User: The target is a CheW-like domain-containing protein from Pseudomonas.

Target sequence: MNRSSARSAAQQRDALYLLFRMGDDRYALAAKDIVAILPLPPLKQVAEAPHWVAGLFSYRGQVLPVLDLSARAFARPAELRTSTRLVLVHYRQQQDADEPLLTVGLILERVSETRRINDAAFSASPMAGQPEYLGAVQPAADGVLQKITVEQLLDADLRAFLLGENAAQVRSDA

Starting minibinder: PSEEDKLYNKLALETIEEISKQKGGKQVTLEDVNEYFAKKGKLSKDQHELKIYTILAFDKILEQQ

In silico complex, binder last:
């Protein structure tokens, strides 16, 4: 039985990640989840939204919610720098086979580089009680790198707020 | 940098030059890059990755100025 080294190397190719920061810590967002990287535009306000819901953005005929991830994770609004980007991501609501793929905007700070990363090098975070969208970690030369788990960005409360609304409750005919 | 990074960085710079030629030599913007790739329709994995490398090439150019 002979194995091809060339085929084995191609099979083990690292995945591409976009790096950004929240505070002094680095985070990684898988390139496969990214729809677009845009300059941060003006956003439409959302009444009675959590403070980390930054607003609404119109993209190619669709209105999308935008989240300030630093505000959500650390109660600190993202700084508005030239390296601050609106990054649109594919969000999958459930099994994703038959559901429409949703697009969600993220305000990410210090978006400046990509890195090819072996996915097998990520392991579960040792910290308990962290939000599910802050995923697996790995050591790197420049500190601990943490993956963003895009499929965990919208919890039940946020989905109800952004995708559903409190319909008038059926109590009686008025 | 891996050989894959070197290839994609080279292709990113060539893409920026192509966009510049389409604009008659004017400075390329992030919006130009997004439009360039949007016009291609559904992107392959390699094209999608090239888009990201191309977008970030401007960040490096801006840092050098």
């Amino acid at each position: 039985m002979n194995r091809s080294s060339a085929r084995s190397a191609a099979q083990q190719r690292d995945a591409l990640y976009l790096l950004f920061r929240m505070g002094d810590d680095r985070y990684a967002l898988a390139a496969k989840d990214i729809v677009a990287i845009l300059p941060l535009p003006p956003l439409k306000q959302v009444a009675e939204a959590p403070h980390w819901v930054a607003g609404l953005f119109s993209y190619r005929g669709q209105v999308l919610p935008v989240l300030d991830l630093s505000a959500r994770a650390f109660a600190r609004p993202a700084e508005l720098r030239t390296s601050t980007r609106l990054v649109l991501v594919h969000y999958r609501q459930q099994q994703d086979a038959d559901e429409p793929l949703l697009t969600v905007g993220l305000i990410l700070e210090r978006v400046s580089e990509t890195r090819r990363i072996n996915d097998a090098a990520f392991s579960a975070s040792p910290m308990a009680g962290q939000p599910e969208y802050l995923g697996a970690v790995q050591p790197a030369a420049d500190g601990v790198l943490q993956k963003i788990t895009v499929e965990q960005l919208l919890d039940a409360d946020l989905r109800a707020f952004l995708l559903g609304e409190n319909a008038a409750q059926v109590r009686s005919d008025a | 940098p891996s050989e894959e990074d070197k290839l994609y960085n080279k292709l990113a710079l060539e893409t920026i030059e192509e966009i510049s030629k389409q604009k008659g030599g004017k400075q390329v913007t992030l919006e130009d890059v997004n439009e360039y790739f949007a016009k291609k329709g559904k992107l392959s994995k390699d094209q999608h990755e090239l888009k990201i490398y191309t977008i970030l090439a401007f960040d490096k150019i801006l840092e050098q100025q």

All structures and binding outcomes here are computational estimates, not measurements. What does D59F do alongside two other binder mutations, in the variant A38→Y/D46→E/D59→F?

Advisor: The variant ranks far lower than the start, with no reliable bound structure. Binder A38 and D46 only graze the target, while D59 forms a salt bridge with target R85. Losing that bridge may matter, though the three effects cannot be separated.

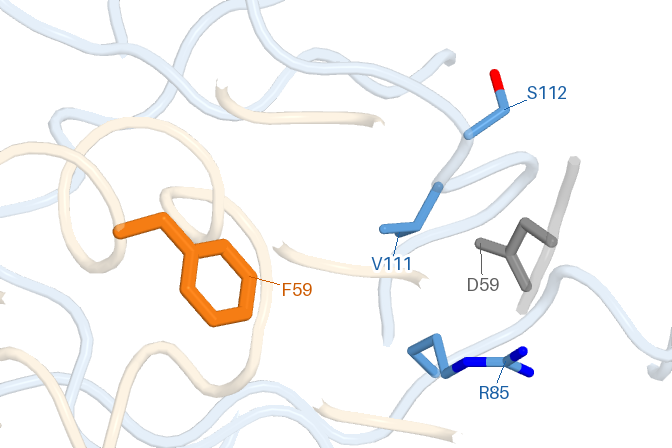
D59→F overlaid on the starting pose near target R85, V111 and S112, with the old side chain gray, the new one orange and target residues blue. Only one of the repeated predictions is pictured each time, with dashes for its possible hydrogen bonds; the text counts only contacts that most of the models share.

User: What about L30→E/A38→L/E49→F?

Advisor: This is expected to reduce affinity sharply, and no convincing complex emerges. Binder L30 normally rests against target L38, P39 and R85, and E49 pairs with target R116. Charging a largely nonpolar contact and removing a salt bridge could both contribute.

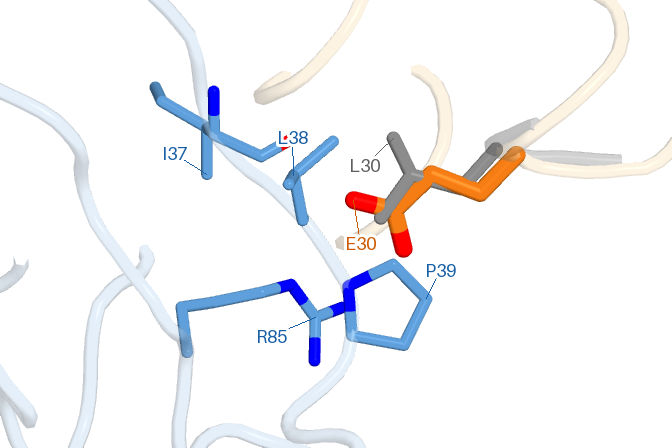
L30→E overlaid on the starting pose beside target I37, L38, P39 and R85.

User: And E49→D alone?

Advisor: It ranks lower. Aspartate keeps the contact with target L16 and the bridge to R116, so the cause is unclear. The shorter side chain may shift helix 3, since binder I52 and L56 lose target A31 and S112, respectively.

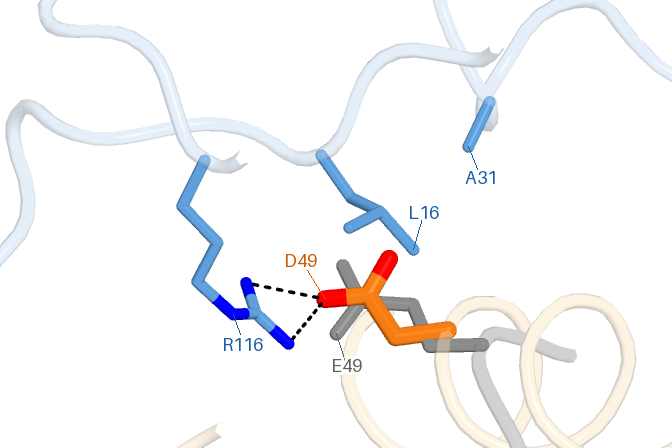
E49→D with target L16, A31 and R116.

User: How does A38→E/H48→M/E49→R fare?

Advisor: It ranks much lower and has no dependable pose. Methionine cannot reproduce the hydrogen bonds from binder H48 to the target backbone at A31 and I34, and arginine would face target R116 with a like charge. Either could be costly.

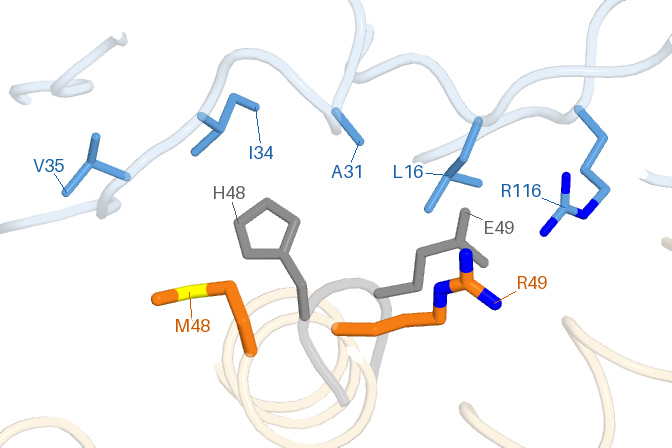
E49→R and H48→M near target L16, A31, I34 and R116.

User: What does K51→V do?

Advisor: It is expected to reduce affinity. The lysine hydrogen-bonds to the backbone of target V35, whereas valine makes no lasting contact, probably because it is too short.

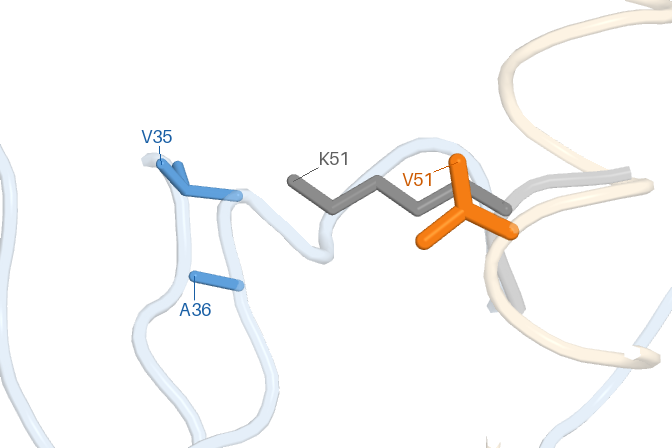
K51→V beside target V35 and A36.

User: How about E4→R/D46→E/L56→K?

Advisor: The variant ranks far lower, without a credible binding mode. Binder E4 normally pairs with target R13 and R116, which arginine would likely repel. Lysine also brings charge to where binder L56 nestles against target L18 and S112 through T114.

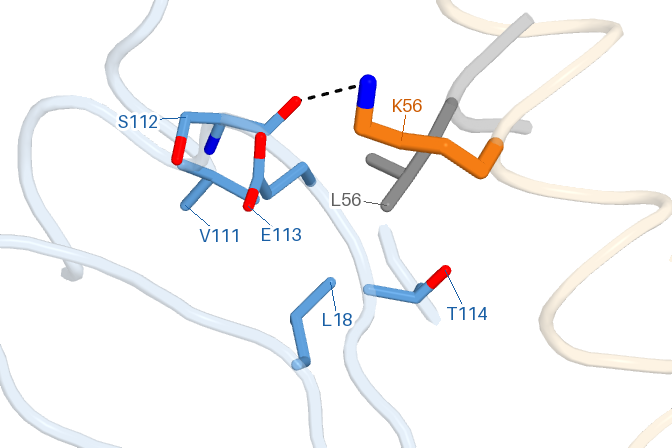
L56→K among target L18, S112, E113 and T114.

User: And I52→Y?

Advisor: A large drop in affinity is predicted, and the binder cannot be placed reliably. Its I52 fits among target A31, I34 and I37, a nonpolar patch that may be too tight for tyrosine.

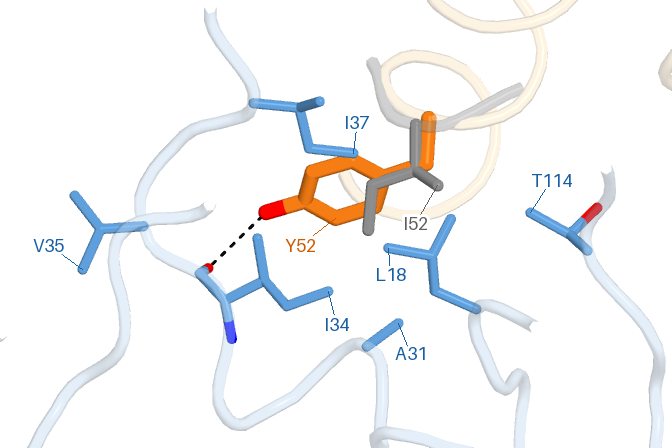
I52→Y with target A31, I34 and I37.

User: What happens with L7→E/E49→Q/L56→I?

Advisor: It ranks lower. Binder position 7 has no steady contact either way. Glutamine trades the salt bridge with target R116 for a hydrogen bond, and isoleucine loses target S112, so both are plausible causes.

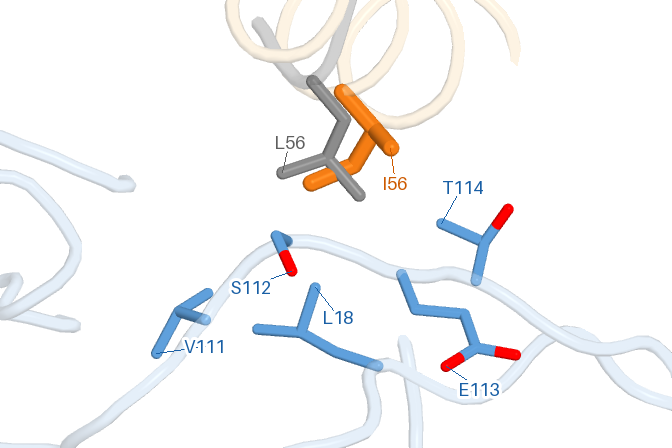
L56→I near target L18, S112, E113 and T114.

User: How does L56→F compare?

Advisor: This mutation is expected to reduce affinity. Phenylalanine retains leucine's partners and adds target V111, so the contacts do not explain the decline.

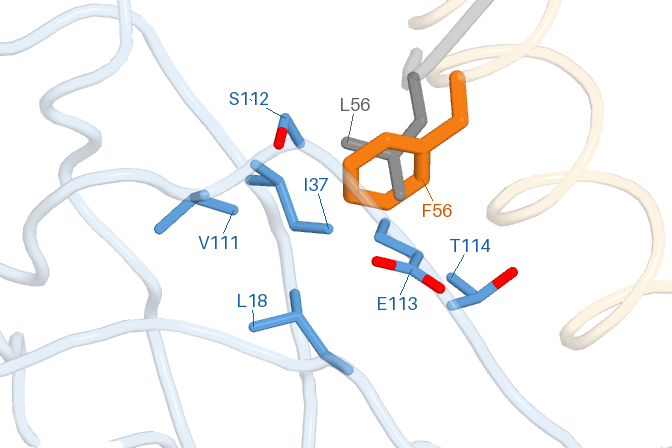
L56→F beside target L18 and V111 through T114.

User: What about E4→Y?

Advisor: It ranks below the parent sequence. Tyrosine lies against target R7, Q11 and R116 but gives up the salt bridges to R13 and R116, while binder Y53 loses its hydrogen bond to target R116. Charge pairing seems more useful here on helix 1.

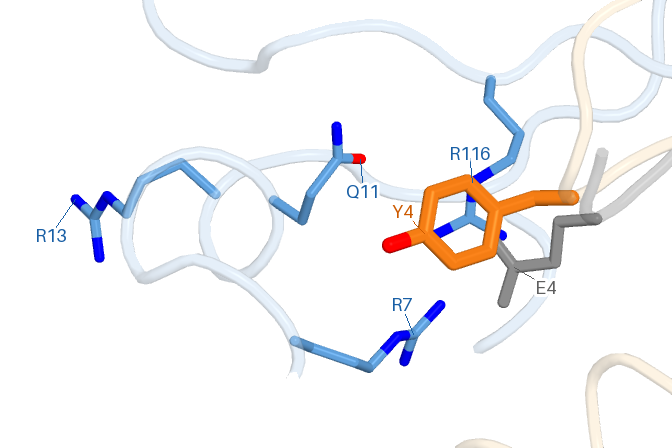
E4→Y with target R7, Q11, R13 and R116.

User: And Y8→H/K45→D/E49→D?

Advisor: Lower affinity is expected. Binder position 8 still only brushes target R116, and D45 removes a like charge near target R13 without gaining a partner. E49→D keeps its bridge but ranks lower alone, so it may contribute.

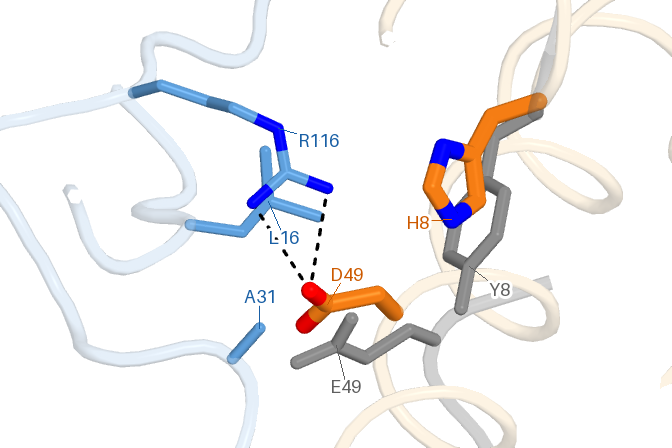
E49→D and Y8→H near target L16, A31 and R116.

User: What does L30→F do?

Advisor: It ranks higher and becomes the parent sequence. Of leucine's partners, the ring on helix 2 keeps only target P39. Binder E35 gains a salt bridge to target R60, while other contacts disappear, including binder N34's hydrogen bond to target I37. The helix may settle more favorably, but these mixed changes give no clear reason.

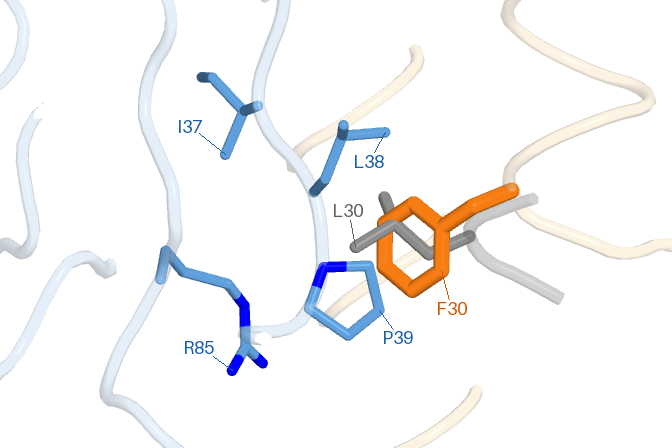
L30→F beside target I37, L38, P39 and R85.

User: How does A38→Q fare?

Advisor: The ranking is essentially unchanged, so the parent sequence keeps alanine. Glutamine makes fuller contact with target R60, but binder E35 loses its bridge to that arginine, perhaps cancelling any benefit.

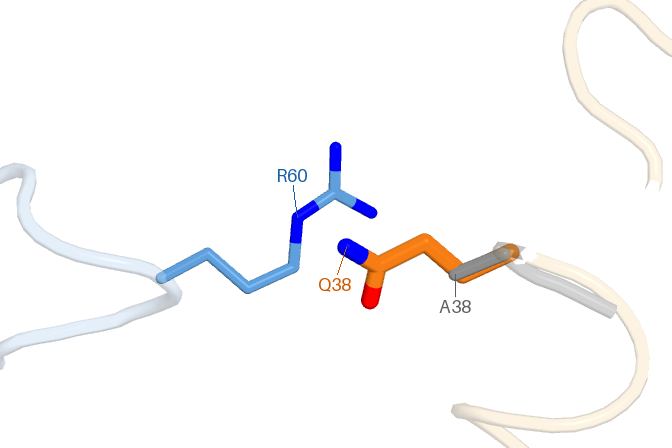
A38→Q next to target R60.

User: What about K51→Y?

Advisor: This is expected to enhance affinity and is carried forward. Lysine's hydrogen bond to the backbone of target V35 gives way to one with I37, and tyrosine also lies against target A36. Binder I52 picks up target L16. Added nonpolar contact along the target strand may explain the gain.

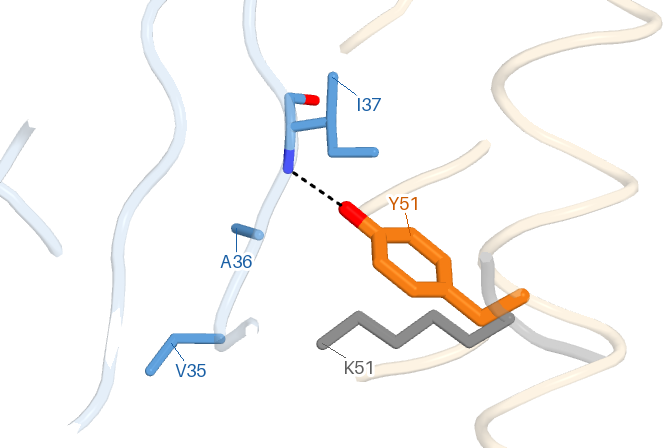
K51→Y along target V35, A36 and I37.

User: And D46→Y/Q47→E/Y51→L?

Advisor: The variant ranks higher, and all three mutations join the parent sequence. Where aspartate had no steady partner, binder Y46 hydrogen-bonds to target R3 and leans on R3, A6 and R7. Binder L51 meets target I34 and V35 instead of A36 and I37, and position 47 remains unengaged.

The pose also shifts, bringing binder L7 onto target M1 and A6, although binder I52 and Y53 lose some contacts. Engaging the target's N-terminal helix plausibly helps, but no mutation can be credited individually.

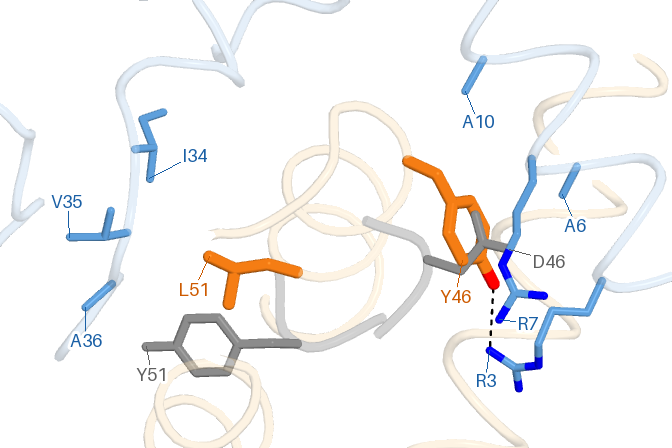
Y51→L and D46→Y with target R3, A6, R7, I34 and V35.

User: What happens with A38→M/K45→E/Y46→D?

Advisor: It is expected to reduce affinity. Methionine adds target Y59, but glutamate loses lysine's hydrogen bonds to the target backbone at A10 and R13, and aspartate gives up tyrosine's hold on the N-terminal helix. Together, those losses probably outweigh the added packing.

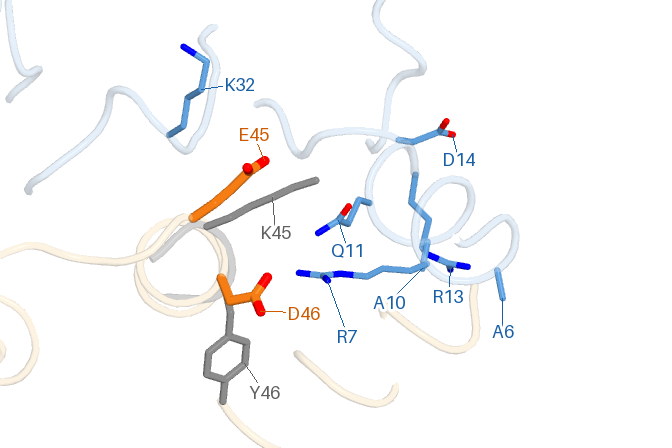
K45→E and Y46→D near target A6, R7, A10, R13 and K32.

User: How about I52→K?

Advisor: It ranks far lower, with no trustworthy complex. Binder I52 touches target A31 in the parent sequence, and burying a charge in that nonpolar setting is likely unfavorable.

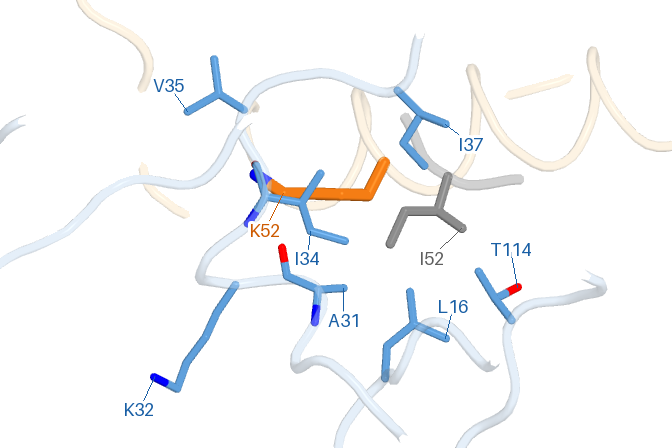
I52→K among target L16, A31, I34 and I37.

User: And Y8→A/E14→W/N34→V?

Advisor: Predicted affinity falls steeply, and the pose becomes uncertain. Binder Y8 and E14 only skim the target, whereas N34 contacts target A36 and L38 and hydrogen-bonds to the I37 backbone. Valine's side chain cannot make that bond, though the other mutations may share responsibility.

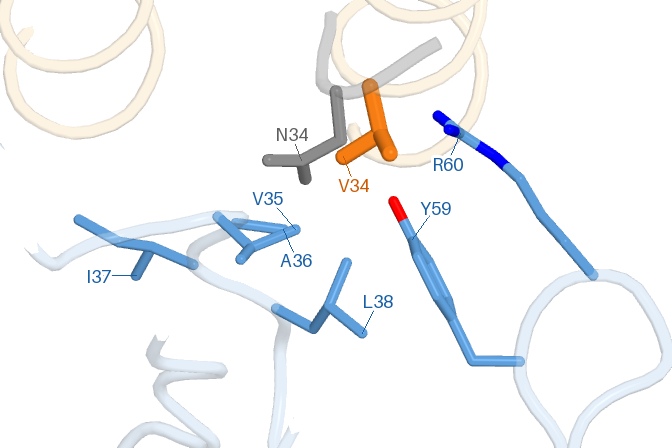
N34→V beside target A36, I37 and L38.

User: Which design ranks highest overall, and what does this target want from a binder?

Advisor: The best carries L30→F/D46→Y/Q47→E/K51→L relative to the start. It ranks far higher and has a confidently predicted interface.

Final sequence: PSEEDKLYNKLALETIEEISKQKGGKQVTFEDVNEYFAKKGKLSKYEHELLIYTILAFDKILEQQ

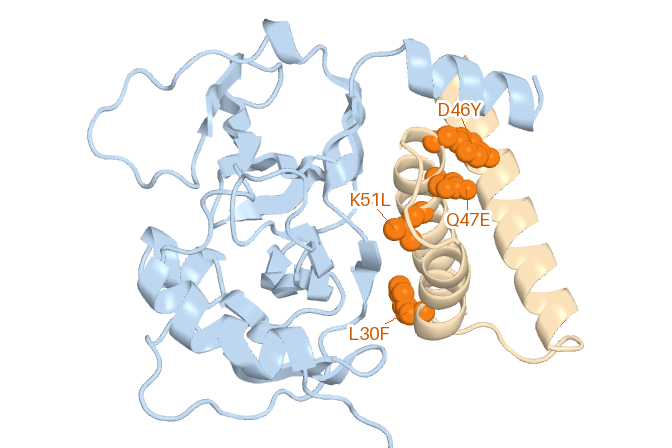
The final complex, with the target pale blue, the binder pale orange and side chains that differ from the start as orange spheres.

The predictions favor a nonpolar face on binder helix 3, with isoleucine at 52 and leucine at 56. Position 51 suits leucine or tyrosine, which reach the target strand around V35. Nearby, binder H48 and N34 hydrogen-bond to the target backbone, although neither is varied alone.

Around this center, the models favor acidic residues facing the target's arginines: binder E4 with target R13 and R116, binder E49 with target R116 and, less certainly, binder D59 with target R85. Phenylalanine is preferred at binder position 30, against target P39. Binder K45 and Y46 appear to extend the interface onto the N-terminal helix, though that evidence comes from combined mutations.

In the binder, the predictions argue against tyrosine or lysine at 52, phenylalanine at 56, valine at 51, shortening E49, and giving up the negative charges that face target R116.